User: How does this antibody Fv sit on its target, a predicted GNAT-family N-acyltransferase from Ignavigranum ruoffiae?

Target: MNVSVSFGDQSPIYQDARSIRQTVFVKEQGIDPDIEWDQLDGESYHFVAYLDQTPVATCRLHLDANSSRAHLQRFAVKLEARQQSVGRALLTQMEAWAKDQGIDYIYLSAQQSALPFYLKSNYRQSKEPTFIEAGILHQNLYKSLT

Starting design: VH: EVQLVESGGGLVKPGGSLKLSCTASGFTFSSFAMSWVRQTPEKRLEWVAFINASGSRKYYPDTVKGRFTISRDNAENTLYLQMSSLKSEDTAIYYCARTRLGLSLYWGLGTTLTVSS VL: DIQMTQSPSSLSASLGGRVTITCKASQDITQFVAWYQHKPGKGPRLLIHYASNLAPGIPSRFSGSGSGRDYSFSISNLEPEDVATYYCLQFNKKRSFGAGTKLELK

The two are predicted to dock like this:
């Protein structure tokens, strides 16, 4: 498995990330396109995992202004590649890249169904209350990159 | 304005030790990763140390690993490079740099280390 | 580690002219490349980041391009202040500099 990263919305890597997000979030999950395409892609880092040159998983990091904190968003694995090893390998390689760039803290809002995946990867639950977004219950999670 | 001022360079014999300092001002020092980069007499630039904002993570290339230690005092806005077992190839101008996303926009003027008999 | 092969090692050019410097990465660096200017007695100066983006305050006569492993940096309308050594830097995985290009005026 190979993970590639690019910045912004003008790269072939972003095109692969966009295609995966369209398939998983918009088509499969029915997320409103106006919510999915939130205009942050031009300011974000996009990661894509490839199996034999086939793009199978993606995630997005948006770096907070004037800090070493980053927001993990848009984590998706295509149906045919849904094994915890692909998603976990992407998460691990993204975290290693983030460390090398000086990012010290990753935070996210996980859908309830994804909570075990992140907790198994040593993300911790925030004390902030759970909330509903797009009809789905979410939990805020975080991880310090020591 | 962002300012980075290196100090502590000098002449040292091979096998010796020296500690460099870099005083930062004009920004929230504790919020940024920092790096040391050196320019050799052959005009090559080499990354030699990285430290994250909290100081909990430190990285080095193999050429200096085990001999150099980067550290920071966030209360005093100061970055350090402790160098030991110095070799002639460590002769260089050493720059302190503020690092964000793998890049350094702000650099000091450098301090010179000469390792010679 | 990713190696950056920078060419040429030195250049001589006339005022008002144009020069081009290249860097080839040992693997795809997905445009995570920066270009620095360095003059004696000063810290390095960031000119270009992410292959083609001008750093703040840098005039448009500096430019960069490329993708994959192959990247280029150009200075047009050369001025006396452009006498310096120029370096590429990859920052896709860790950081590594090219060997530098010394620019002189004829």
């Amino acid at each position: 498995m190979n993970v590639s990263v690019s910045f912004g919305d003008q790269s072939p890597i972003y095109q692969d990330a966009r295609s995966i997000r369209q398939t998983v979030f918009v088509k499969e999950q029915g997320i409103d396109p106006d919510i999915e395409w939130d205009q942050l892609d031009g300011e974000s880092y996009h990661f894509v995992a490839y199996l034999d040159q086939t793009p199978v998983a993606t995630c997005r990091l948006h770096l907070d202004a004037n800090s070493s904190r980053a927001h993990l968003q848009r984590f998706a694995v295509k149906l045919e590649a849904r094994q915890q090893s692909v998603g976990r390998a992407l998460l691990t390689q993204m975290e290693a890249w983030a460390k090398d760039q000086g990012i010290d803290y990753i935070y996210l809002s996980a859908q309830q169904s994804a909570l075990p995946f992140y907790l198994k990867s040593n993300y911790r639950q925030s004390k902030e209350p759970t909330f509903i977004e797009a009809g789905i219950l979410h939990q805020n999670l975080y991880k310090s990159l020591t | 304005e962002v300012q980075l001022v290196e100090s502590g360079g000098g002449l040292v014999k091979p096998g010796g030790s020296l500690k460099l300092s870099c005083t930062a001002s004009g920004f929230t020092f504790s919020s940024f990763a920092m790096s040391w980069v050196r320019q050799t007499p052959e005009k090559r630039l080499e990354w030699v140390a990285f430290i994250n904002a909290s100081g909990s993570r430190k990285y080095y290339p193999d050429t200096v690993k085990g001999r150099f230690t980067i550290s920071r005092d966030n209360a005093e806005n100061t970055l350090y490079l402790q160098m030991s077992s110095l070799k002639s190839e460590d002769t260089a101008i050493y720059y302190c740099a503020r690092t964000r996303l793998g890049l350094s926009l702000y650099w000091g003027l450098g301090t010179t280390l000469t390792v010679s008999s | 580690d990713i190696q950056m092969t920078q060419s040429p090692s030195s250049l001589s050019a006339s005022l008002g002219g144009r020069v081009t410097i290249t860097c080839k990465a040992s693997q795809d660096i997905t445009q995570f490349v920066a270009w620095y200017q360095h003059k004696p007695g000063k810290g390095p100066r960031l000119l270009i980041h992410y292959a083609s983006n001008l750093a703040p305050g840098i005039p448009s006569r500096f430019s960069g391009s490329g993708s994959g492993r192959d990247y280029s940096f150009s200075i047009s309308n050369l001025e006396p202040e452009d006498v310096a050594t120029y370096y590429c830097l990859q920052f896709n995985k860790k950081r590594s500099f090219g060997a530098g290009t010394k620019l002189e005026l004829k």

Reply: All structures and binding effects here are computed, not measured. H: and L: mark the antibody's heavy and light chains, target residues have no prefix, and numbering is sequential along each chain.

In CDR-H2, H:R57 forms a salt bridge with D104. CDR-H3 lies against Y45, L63 and Q101, while L:F32 and L:Y50 cover a largely aromatic patch around F7 and W97.

User: In round one, is H:G102Q with L:T30E harmful or helpful?

Reply: Very harmful, the prediction suggests. Originally, the glycine's backbone hydrogen-bonds to Q101, while the threonine bonds to V5's backbone and touches I13. The mutant cannot be placed reliably, so neither mutation can be singled out.

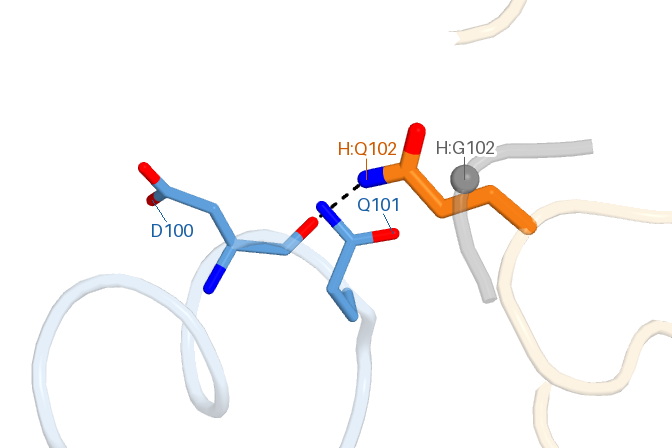
H:G102Q beside D100 and Q101, with the old side chain gray, the new one orange and target residues blue. Here and below, any dashes link polar atoms that lie close in one sampled model; a bond that most other predictions lack is treated as absent in the text.

User: Does H:L101P favour binding or disfavour it?

Reply: It is predicted to disfavour it. The leucine rests on Y45 and L63 and shares a backbone hydrogen bond with Q101. Proline is shorter and lacks an amide hydrogen, which may matter in this background, but no dependable structure confirms that.

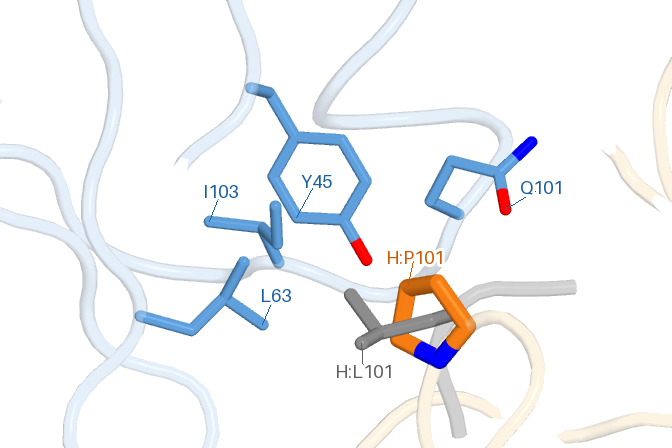
H:L101P with Y45, L63, Q101 and I103.

User: How do H:R57E and L:Y50E affect the bound state?

Reply: The modelled bound state is greatly destabilised. Glutamates replace the arginine paired with D104 and the tyrosine lying against F7. Charge repulsion and lost aromatic packing are plausible causes, though the new arrangement is uncertain.

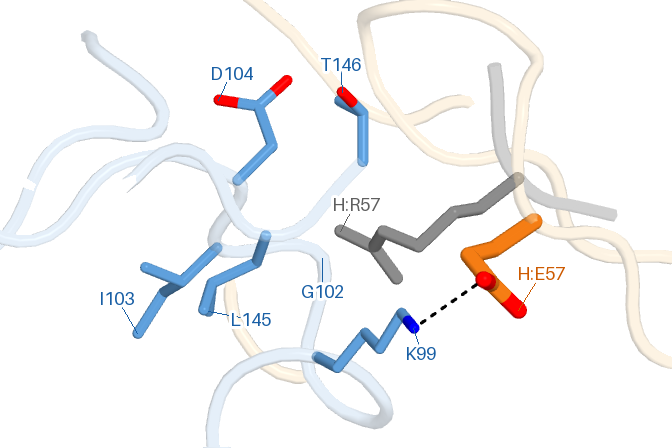
H:R57E with K99, D104, L145 and T146.

User: Would H:S56N be considered affinity-maturing?

Reply: No, it erodes predicted affinity. This CDR-H2 serine only grazes T146, and the mutant has no trustworthy placement, so the contacts leave the loss unexplained.

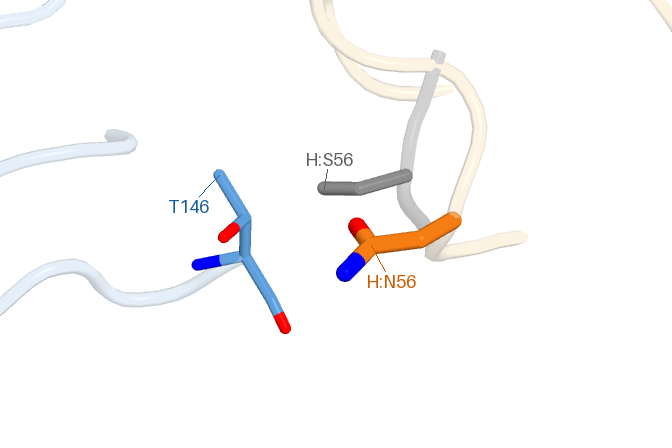
H:S56N beside T146.

User: Is H:R100V harmful or helpful?

Reply: Very harmful, as computed. This CDR-H3 arginine leans on L63 and hydrogen-bonds to D64's backbone. No clear complex emerges with valine, which probably lacks the reach and hydrogen-bond donors for that target loop.

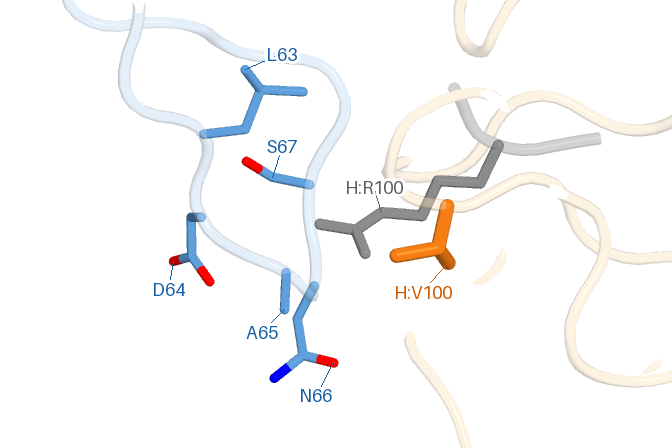
H:R100V with L63 through S67.

User: Do H:R57I, H:T99L, H:L101I and L:A55E together favour binding?

Reply: They are expected to disfavour it. They remove the arginine's bridge to D104 and reshape the side chain on Y45 and L63, while H:T99 and L:A55 have no lasting contacts to lose. Without a reliable structure, the cause stays open.

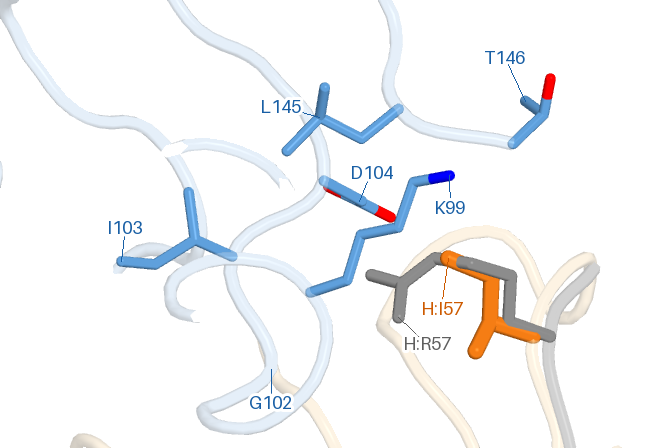
H:R57I with K99, D104 and T146.

User: What do H:S31I and H:G102V do to the bound state?

Reply: They strongly destabilise it in the prediction, leaving no settled geometry. H:S31, in CDR-H1, only brushes S67 and S68, while H:G102 bonds to Q101. Branched hydrophobic side chains may suit these polar surroundings poorly, but their effects cannot be separated.

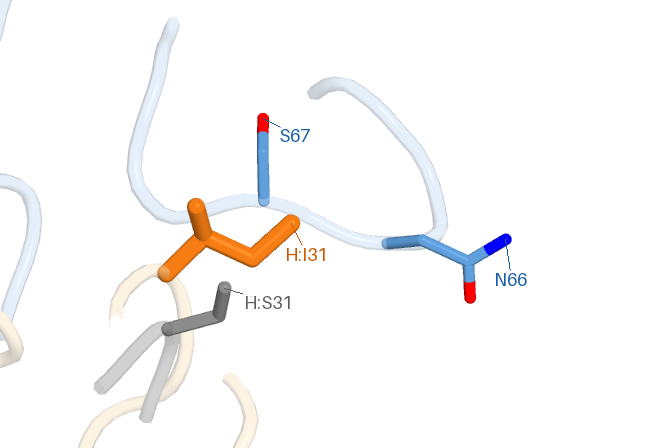
H:S31I beside N66 and S67.

User: Would H:S54K, H:Y59F, H:G102K and L:Y50E mature affinity?

Reply: No, predicted affinity falls sharply, and the starting design remains the incumbent. There, H:S54 skims D104, H:Y59 skims K99 and D100, H:G102 bonds to Q101, and L:Y50 holds F7. The new contacts are unclear. L:Y50E recurs from round three, making it a suspect without proving it responsible.

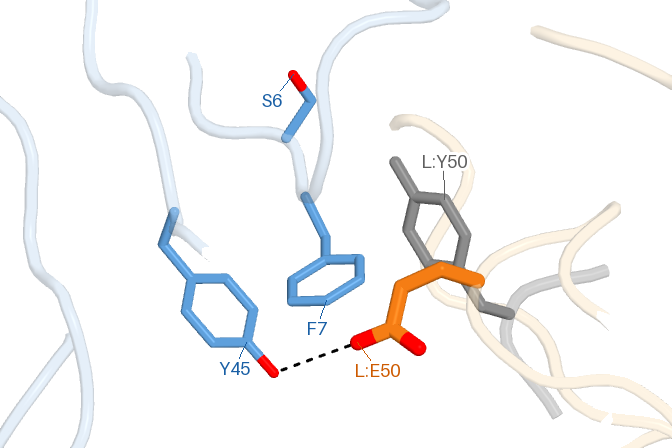
L:Y50E with S6, F7 and Y45.

User: Is L:N92L harmful or helpful?

Reply: Very helpful, by prediction, and this becomes the incumbent. The CDR-L3 residue keeps its backbone hydrogen bond to W97 and adds one to Q101. Elsewhere, H:R100 gains a bond to S67's backbone and H:L101 settles against Q101, although H:N52 loses its packing with D104. Since leucine bonds through its backbone, it may help by seating the loop better against the target helix.

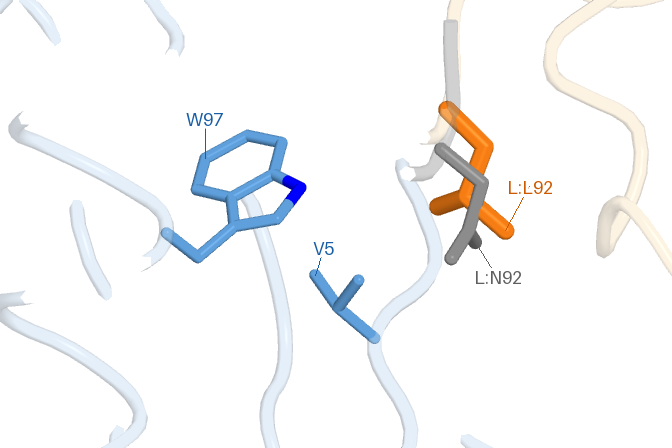
L:N92L beside V5 and W97.

User: Do H:N52V, H:R57P, H:R100K and L:Y50E favour binding or disfavour it?

Reply: They heavily disfavour predicted binding, so the incumbent stays. The first two remove side chains bonded to D104, lysine replaces the arginine bonded to D64 and S67, and glutamate replaces the ring on F7 and Y45. Any could contribute, and the resulting complex is too uncertain to tell.

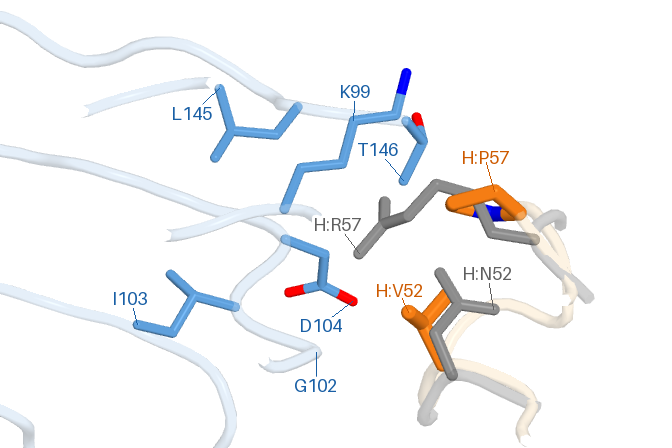
H:R57P and H:N52V with K99, G102, D104 and T146.

User: How would you characterise the impact of L:F32Y on the bound state?

Reply: The computed bound state is severely destabilised. This CDR-L1 phenylalanine nestles among V5, S6, Y45 and W97. Tyrosine adds only a hydroxyl, so the site may lack room or a bonding partner for it, though no firm structure shows this.

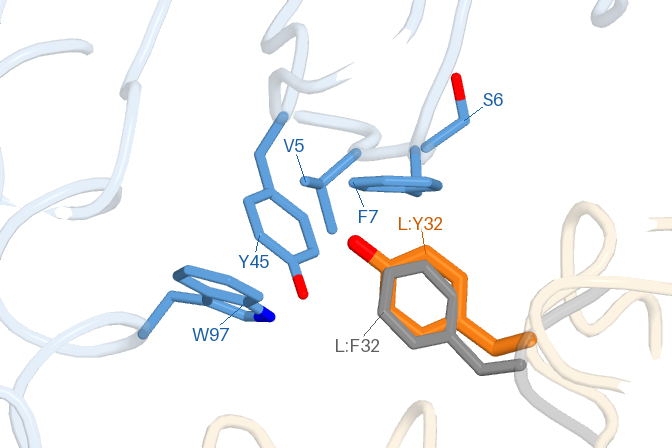
L:F32Y among V5, S6, F7, Y45 and W97.

User: Would H:R57I with H:L101P be affinity-maturing?

Reply: Yes, the pair matures predicted affinity and joins the incumbent. Isoleucine trades arginine's salt bridge and hydrogen bonds for packing against K99, G102, D104 and T146. Proline keeps Q101 but gives up Y45, L63 and I103 here, and L:K94 gains a backbone bond to D100.

Both mutations appear in earlier losing rounds. Their value apparently depends on context, perhaps on each other or on L:N92L.

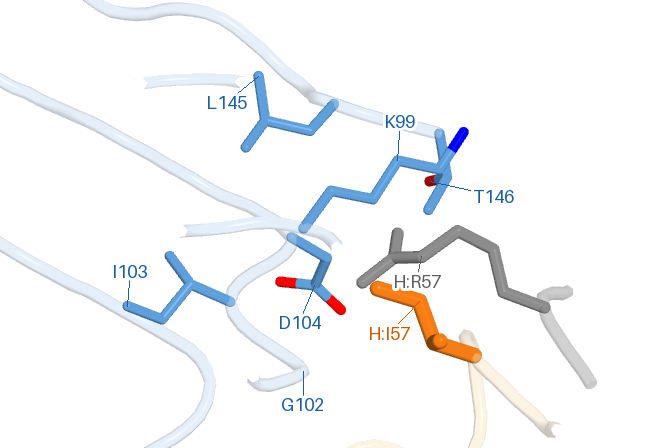
H:R57I with K99, G102, D104 and T146.

User: Are H:S31D, H:F32Y, H:G102R and L:A55K harmful or helpful?

Reply: Helpful, the prediction indicates, and all four are carried forward. H:R102 forms a salt bridge with D100, bonds to its backbone and lies against Q101. H:D31 retains the backbone bonds with S67 and adds packing on A65 and N66. H:Y32 still only grazes S67, and L:K55 makes no steady contact.

Charge pairing with D100 is a tempting explanation, but no variant isolates it, and the earlier combination with lysine there fares badly.

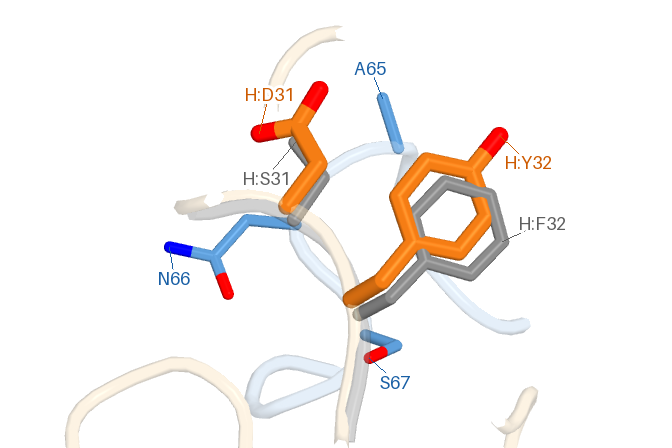
H:S31D and H:F32Y with A65, N66 and S67.

User: Do H:I57L and L:T30S favour binding or disfavour it?

Reply: Neither, it seems from the prediction, so the incumbent stands. Leucine covers much the same surface as isoleucine, including G102, D104 and T146. Serine keeps the hydrogen bond to V5's backbone but, lacking threonine's methyl, loses I13.

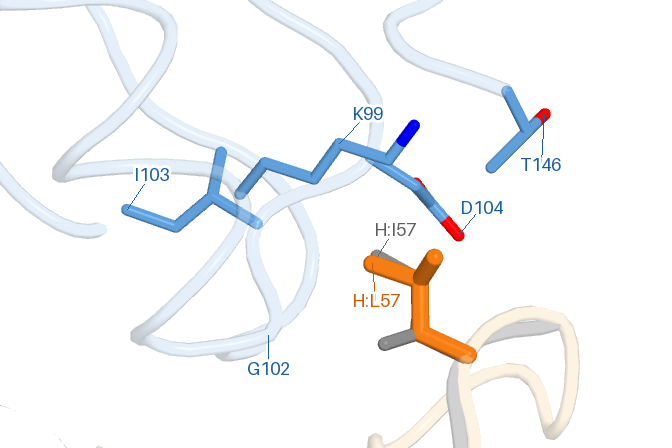
H:I57L with K99, G102, D104 and T146.

User: How do H:S54N, H:P101M, L:L92Q and L:K94R affect the bound state?

Reply: The modelled bound state is destabilised, so none is kept. Asparagine preserves the bond to D104. Methionine adds W97 and I103 to the incumbent proline's contacts with Y45, L63 and Q101, and L:Y50 gains packing on Y45. However, L:Q92 loses the backbone bond to Q101 while adding a bond to W97, and L:R94 loses the bond to D100. Those losses may outweigh the extra packing.

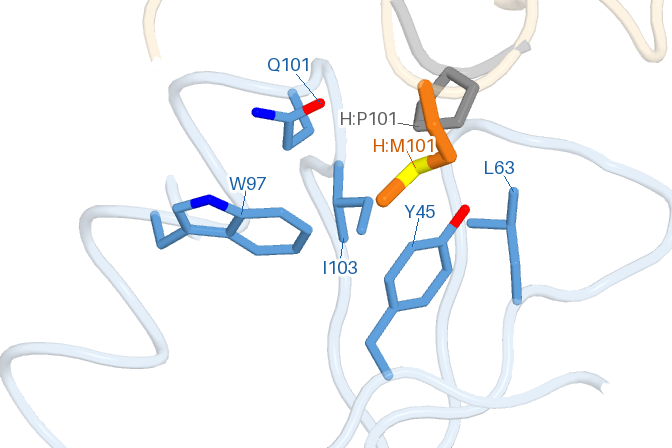
H:P101M with Y45, L63, W97, Q101 and I103.

User: Which design is best overall?

Reply: The round-thirteen incumbent, predicted to bind far better than the start. It carries H:S31D, H:F32Y, H:R57I, H:L101P, H:G102R, L:A55K and L:N92L.

Final design: VH: EVQLVESGGGLVKPGGSLKLSCTASGFTFSDYAMSWVRQTPEKRLEWVAFINASGSIKYYPDTVKGRFTISRDNAENTLYLQMSSLKSEDTAIYYCARTRPRLSLYWGLGTTLTVSS VL: DIQMTQSPSSLSASLGGRVTITCKASQDITQFVAWYQHKPGKGPRLLIHYASNLKPGIPSRFSGSGSGRDYSFSISNLEPEDVATYYCLQFLKKRSFGAGTKLELK

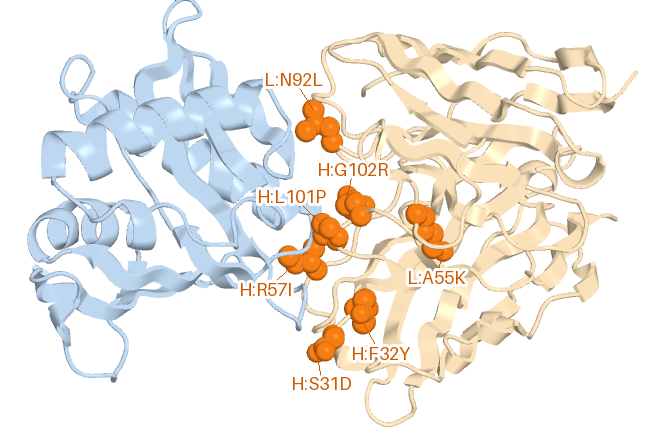
The final complex, with the target pale blue, the binder pale orange and side chains that differ from the start as orange spheres.

User: What does this target want from a binder?

Reply: The predictions favour engaging the helix at W97, D100 and Q101 through the backbones of L:L92 and L:K94 and the long, positive H:R102. Only L:N92L shows a benefit in isolation.

They also favour aromatic rings at L:F32 and L:Y50 around F7, Y45 and W97, with H:R100 and H:D31 along the stretch from L63 to S67. Small polar H:N52, H:S54 and H:S56 bond to D104, beside an aliphatic H:I57 or H:L57. Compact H:P101 suits Y45, L63 and Q101, though only in the later background.

They argue against L:F32Y, H:R100V and H:S56N individually, and more tentatively against L:Y50E, which appears only in combinations that lose heavily.